Interviewer: The target is subunit III of a gammaproteobacterial cbb3-type cytochrome c oxidase: MPRLFVRRALFGATLLLTTAAGAAVDGPALYKEHCAKCHAETGQADNWRGYLYFARNFTSPAWQKKMSDNDILEQINDGPRIMPPFRDTLNSEQKAALIKVIRGFGGR

The starting minibinder has 89 residues: MKKFTKEEKEKLIKLMEKALENPKNEPDEELDKELKELFKNFSDDDKEELPDVWDEYLEESGIDIDEENAEERQQLNEIMLEEAEKHLQ

In silico complex, binder last:
């Protein structure tokens, strides 16, 4: 017996989910590319560049508590001392992604 | 805050000079070891103050960054920033 499938046109649910794939920012990749050489992939700044260039240890609970996100953003923008300034080389979305990575080293 | 002794400052200057002579910044396990040893008695809190300690160290050791040396400091900082950017890529 042929079953007549439902007359309702199965509107394959038109998923209005727009993908933002083209705009996705990879914070960990940005960190590895721009920061890890001095701050280490662990955020501990415990390699020779970290020691010599006085790179901040991001795993410090005291530092994590002391610094607001805006304080961290200004450090990224200005690049104190030897740290490269990223004000004009990274956009705001990329900087926000880096701040999330940096917070992750404090267990956030 | 722990201050560097005179001996520690002299060793730090030598290690900085060594690092600047090798701007390609390949991994350098010997330099890692020397710097870890230099900083072994610094607490985590002391290490958090290191950027400020660095400024004070430059003044005390006669690495002069006043008006005339501000131009040399800027030139040195540009060189060091350029090398850091190379090594972050």
């Amino acid at each position: 017996m042929p079953r007549l499938f439902v007359r309702r046109a199965l509107f394959g649910a038109t998923l209005l989910l727009t993908t933002a794939a083209g705009a996705a920012v990879d914070g960990p990749a940005l960190y590895k590319e721009h920061c890890a050489k001095c701050h280490a992939e662990t955020g501990q700044a415990d390699n020779w560049r970290g020691y010599l260039y006085f790179a901040r240890n991001f795993t410090s609970p005291a530092w994590q508590k002391k610094m607001s996100d805006n304080d961290i953003l200004e450090q990224i923008n200005d690049g104190p001392r030897i740290m490269p300034p990223f004000r004009d080389t990274l956009n705001s979305e990329q900087k926000a992604a880096l701040i999330k990575v940096i917070r992750g080293f404090g267990g956030r | 805050m722990k201050k560097f002794t005179k001996e520690e400052k002299e060793k730090l200057i030598k290690l900085m000079e060594k690092a600047l002579e090798n701007p390609k910044n390949e991994p350098d396990e010997e330099l890692d070891k020397e710097l870890k040893e230099l900083f072994k008695n610094f607490s985590d809190d002391d290490k958090e103050e290191l950027p400020d300690v660095w400024d004070e160290y430059l003044e005390e050791s006669g690495i002069d960054i006043d008006e005339e040396n501000a131009e040399e400091r800027q030139q040195l900082n540009e060189i060091m920033l350029e090398e850091a950017e190379k090594h972050l890529q």

Where do they meet?

Designer: The binder's helices cover the target's aromatic Trp48, Tyr51, Tyr53 and Phe54, alongside its positively charged Arg56 and Arg81. Structures and outcomes alike come from comparing computed models, with nothing measured. Each trial alters the best design so far, the template.

Interviewer: Does L50F compromise binding relative to the template?

Designer: No, it is predicted to match it. In helix 3, either side chain rests against the target's Phe54. The pose shifts and binder Pro51 leaves target Arg56, so the ring brings no net gain and Leu50 stays.

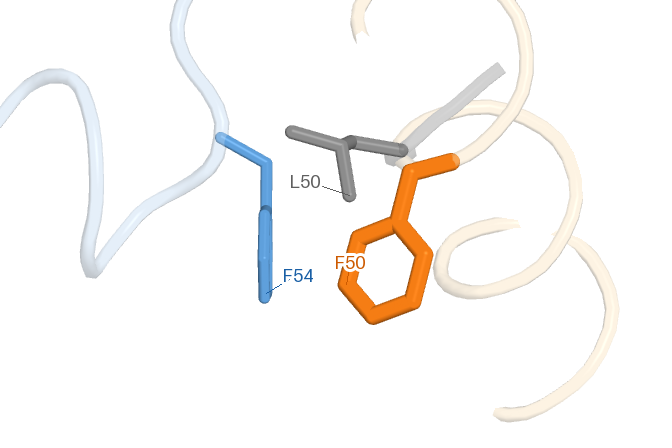
L50F beside target Phe54, with the old side chain gray, the new one orange and the target's residues blue. Dashes in these pictures mark polar contacts in a single prediction; the discussion ignores those that don't recur across predictions.

Interviewer: After D32Y, how well does this binder bind?

Designer: Probably less well than before. Asp32 in helix 2 touches the target's Trp48 and hydrogen-bonds to its backbone. Tyrosine may be too bulky there, but the variant's placement is too uncertain to tell.

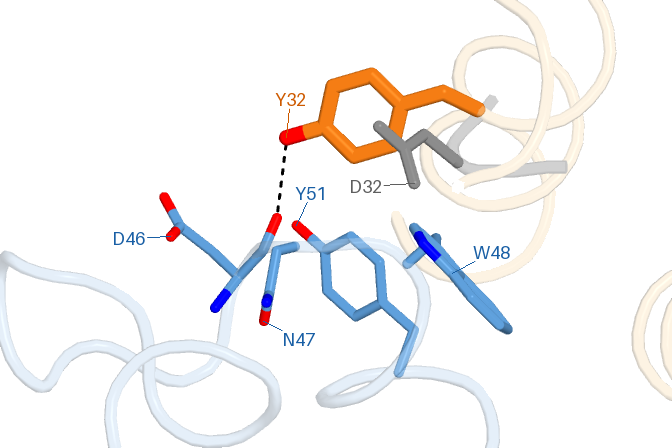
D32Y with target Asp46, Asn47, Trp48 and Tyr51.

Interviewer: Predict the effect of L50Y on complex formation.

Designer: It is predicted to be favoured, and Tyr50 enters the template. It keeps leucine's contact with target Phe54, while binder Leu76 replaces Met80 against target Tyr53. Since phenylalanine gives no gain, the hydroxyl may matter, though the contacts don't show how.

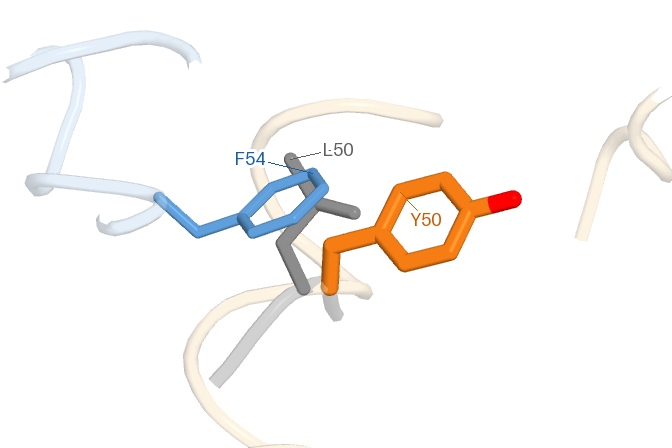
L50Y beside target Phe54.

Interviewer: Is E59I likely to harm binding?

Designer: Yes, likely harmful. Glu59 in helix 3 only grazes target Arg81, and isoleucine finds no lasting partner. The pose shifts and binder Asp52 loses its salt bridge to target Arg56, so the cost may be indirect.

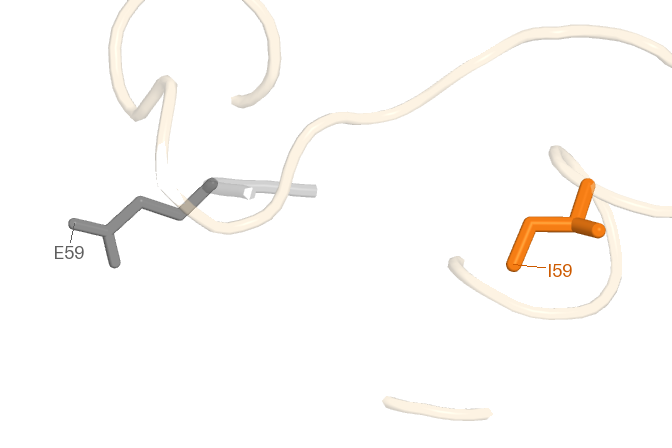
E59I, with the old binder laid onto the new pose.

Interviewer: What would you expect from E48R?

Designer: Expect weaker binding. Glu48 in helix 3 makes a backbone hydrogen bond to target Arg56 and touches target Trp63. Arginine brings positive charge close to the target's Arg56 and Arg81, and binder Asp52 loses its salt bridge. Repulsion is a plausible cause.

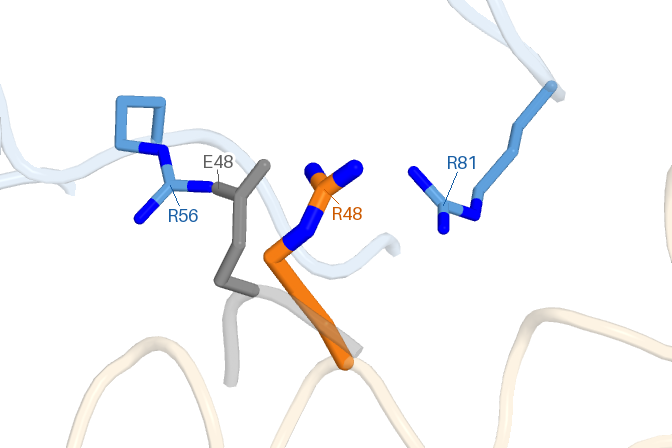
E48R with target Arg56 and Arg81, the old binder laid onto the new pose.

Interviewer: My colleague thinks F39Y binds more poorly than the template. Is that true?

Designer: The prediction agrees with your colleague. Phe39 in helix 2 spans the target's Tyr51 and Phe54, whereas tyrosine keeps only Tyr51. A hydroxyl may fit poorly between those rings.

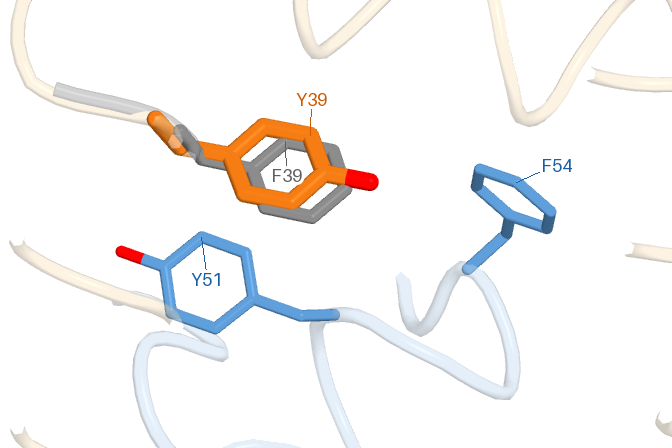
F39Y with target Tyr51 and Phe54.

Interviewer: Does M80Y compromise binding?

Designer: Yes, it is predicted to. In this template, Met80 in helix 4 lies against target Phe54. Tyrosine meets target Ile82 instead, and in the shifted pose binder Asp52 no longer pairs with target Arg56. The rigid ring may not fit where flexible methionine does.

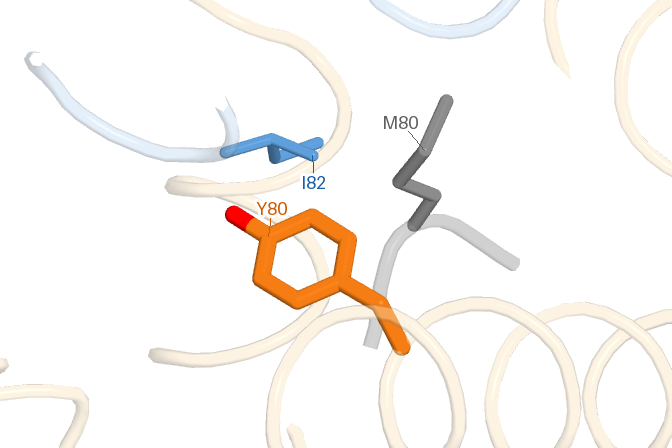
M80Y with target Ile82, the old binder laid onto the new pose.

Interviewer: How well does it bind after K36R?

Designer: Probably about as well as before. Arginine in helix 2 keeps lysine's contact with target Tyr51 and adds a salt bridge to target Asp46, plus a hydrogen bond to that residue's backbone. However, binder Phe39 loses target Phe54, perhaps cancelling the gain. Lys36 stays.

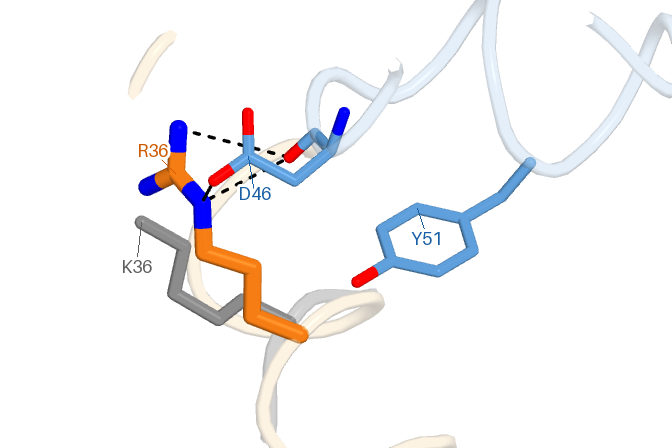
K36R with target Asp46 and Tyr51.

Interviewer: What does E83F do to complex formation?

Designer: It is predicted to favour it, so Phe83 joins Tyr50 in the template. Glutamate at this helix 4 position has no consistent partner, while phenylalanine reaches target Phe54, plausibly burying more of that ring. Binder Glu67 also gains a hydrogen bond to target Tyr53.

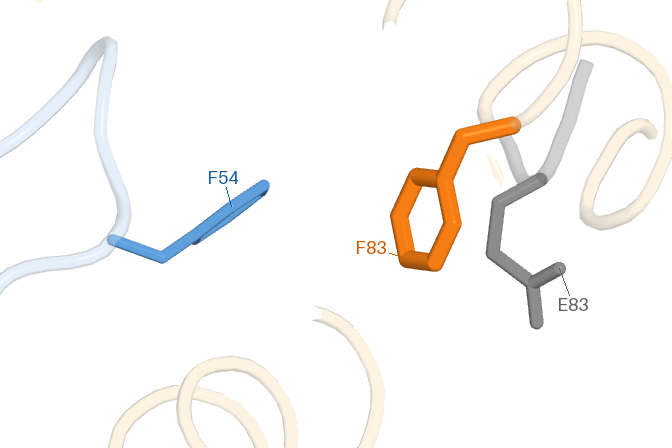
E83F beside target Phe54.

Interviewer: Is P51A likely to be harmful?

Designer: No, likely neutral. Alanine in helix 3 touches the target's Phe54 and Arg56, as proline does. Binder Asp55 gains a salt bridge to Arg56, but binder Glu48 loses hydrogen bonds to Arg56 and target Ser60. The trade seems even, and the template is unchanged.

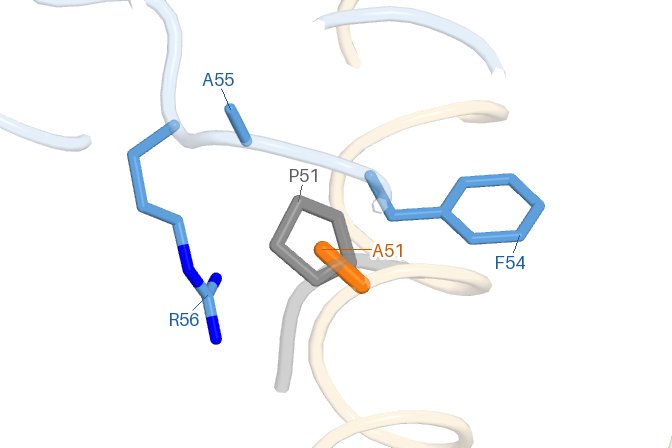
P51A with target Phe54, Ala55 and Arg56.

Interviewer: What should I expect from L31I?

Designer: Expect much weaker binding. Leu31 in helix 2 sits against target Trp48, which isoleucine hardly reaches, and binder Phe39 loses target Phe54. The side chains are the same size, so branching nearer the backbone probably spoils the fit.

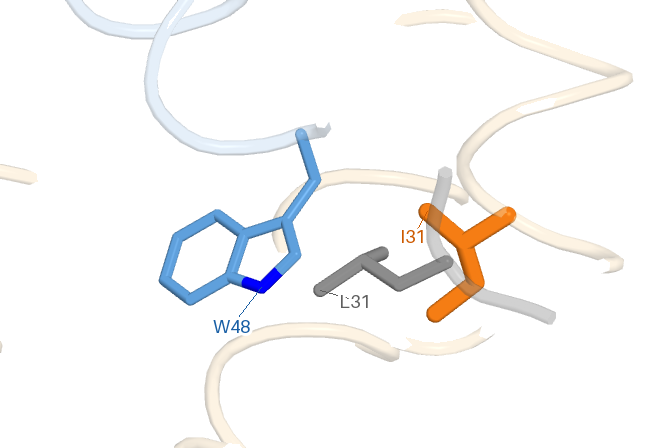
L31I beside target Trp48.

Interviewer: Does F39K bind more poorly, as my colleague suspects?

Designer: Yes, far more poorly in the prediction. Lysine keeps target Tyr51 but loses target Phe54, and the binder's links from Asp55 to target Arg81 and Glu67 to target Tyr53 disappear. Together with F39Y, this suggests that the position needs a wholly nonpolar side chain.

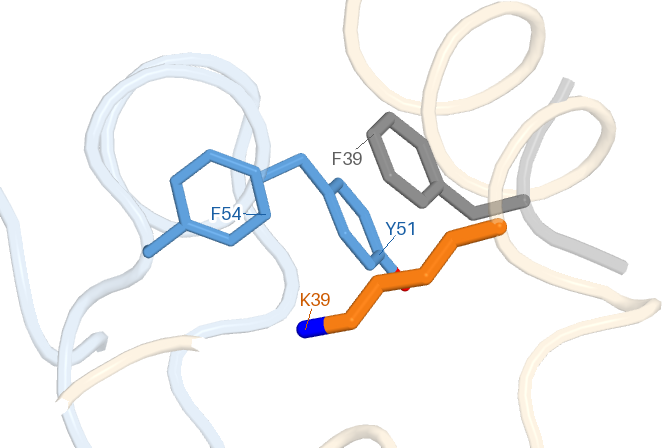
F39K with target Tyr51 and Phe54.

Interviewer: Does D55P compromise binding?

Designer: Yes, as modelled. Asp55 forms a salt bridge with target Arg81, while proline touches target Pro80 instead. Proline also lacks the backbone hydrogen that helps hold a helix together, so strain in helix 3 may contribute.

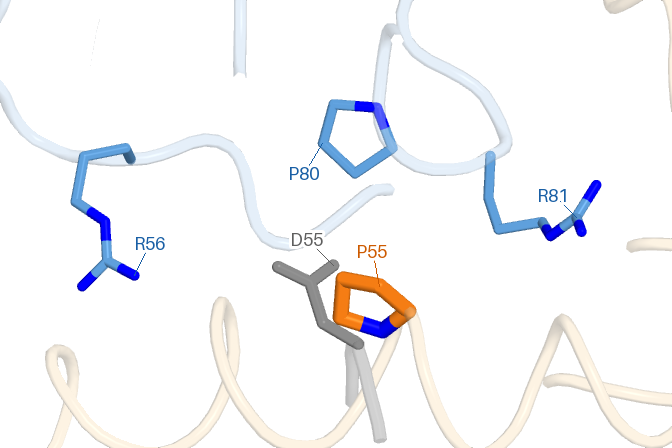
D55P with target Arg56, Pro80 and Arg81.

Interviewer: After K24R and I63K together, how well does it bind?

Designer: Probably less well. Both lie in binder loops. Position 24 loses its faint contact with target Arg49, and position 63 still just brushes target Arg81. That arginine's salt bridge moves from binder Asp55 to Asp64. The contacts offer no clear explanation, and neither mutation can be blamed alone.

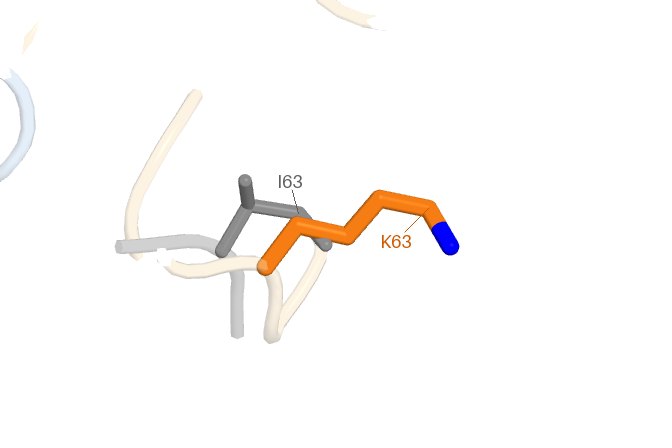
A close-up of I63K.

Interviewer: Predict the effect of E48D with P51A on complex formation.

Designer: It is predicted to be favoured, and both enter the template. Asp48 gives up glutamate's hydrogen bond to target Ser60, keeps the backbone bond to target Arg56 and adds a salt bridge to it. Ala51 preserves proline's contacts. The binder's Pro23, Lys24 and Asp44 engage the target's Trp48, Arg49 and Asn57 respectively, although binder Asp55 loses target Arg81. P51A alone is neutral, which points to Asp48 or the combination.

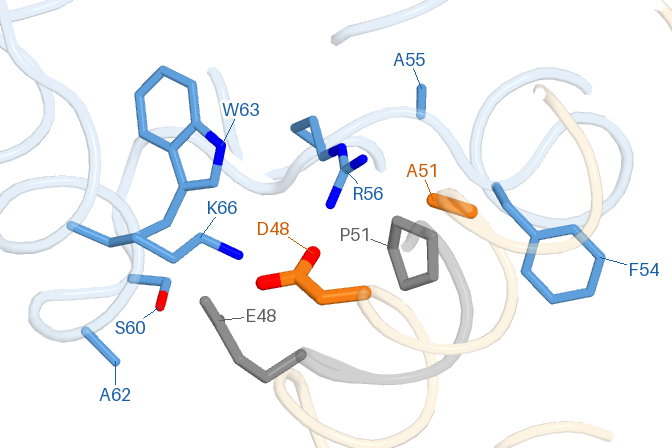
E48D and P51A with target residues including Phe54, Arg56, Ser60 and Trp63.

Interviewer: Is D48Y likely to harm binding?

Designer: Yes, likely harmful. Tyrosine leans on the target's Arg56 and Trp63 but gives up aspartate's salt bridge and backbone hydrogen bond to Arg56. As with E48R, the likely lesson is that an acid suits this spot.

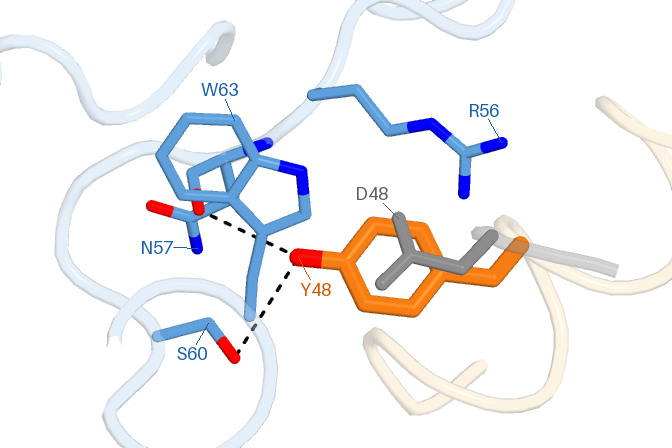
D48Y with target Arg56, Asn57, Ser60 and Trp63.

Interviewer: Which design comes out best overall?

Designer: The one carrying E48D, L50Y, P51A and E83F. It is predicted to bind far better than the start, with a confidently modelled interface. Its sequence is: MKKFTKEEKEKLIKLMEKALENPKNEPDEELDKELKELFKNFSDDDKDEYADVWDEYLEESGIDIDEENAEERQQLNEIMLEFAEKHLQ

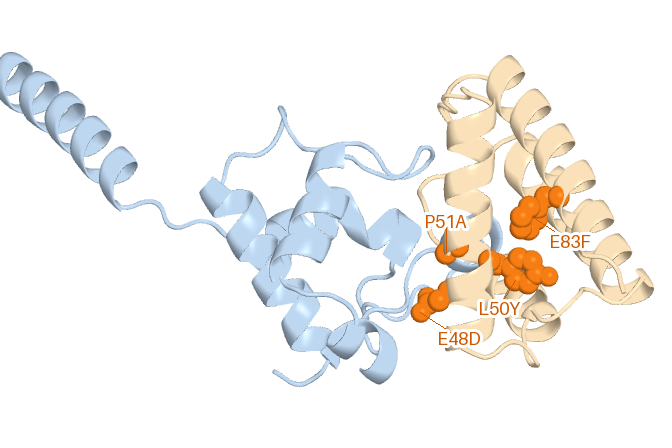
The final complex, with the target pale blue, the binder pale orange and side chains that differ from the start as orange spheres.

Interviewer: So what does this target want from a binder?

Designer: The predictions favour close nonpolar packing around its aromatic residues. The binder's Leu31 and Leu35 cover target Trp48, with binder Asp32 bonding to its backbone. Binder Phe39 spans the target's Tyr51 and Phe54, and the binder's Tyr50 and Phe83 add rings around Phe54. They also favour acids at binder positions 48 and 52, facing target Arg56, with a compact residue at 51. The salt bridge from binder Asp55 to target Arg81 appears dispensable.

They disfavour isoleucine at binder position 31, polar groups at 39, arginine or tyrosine at 48, tyrosine at 32 or 80, proline at 55 and isoleucine at 59. An added ring seems to help only where it fits without displacing an existing partner.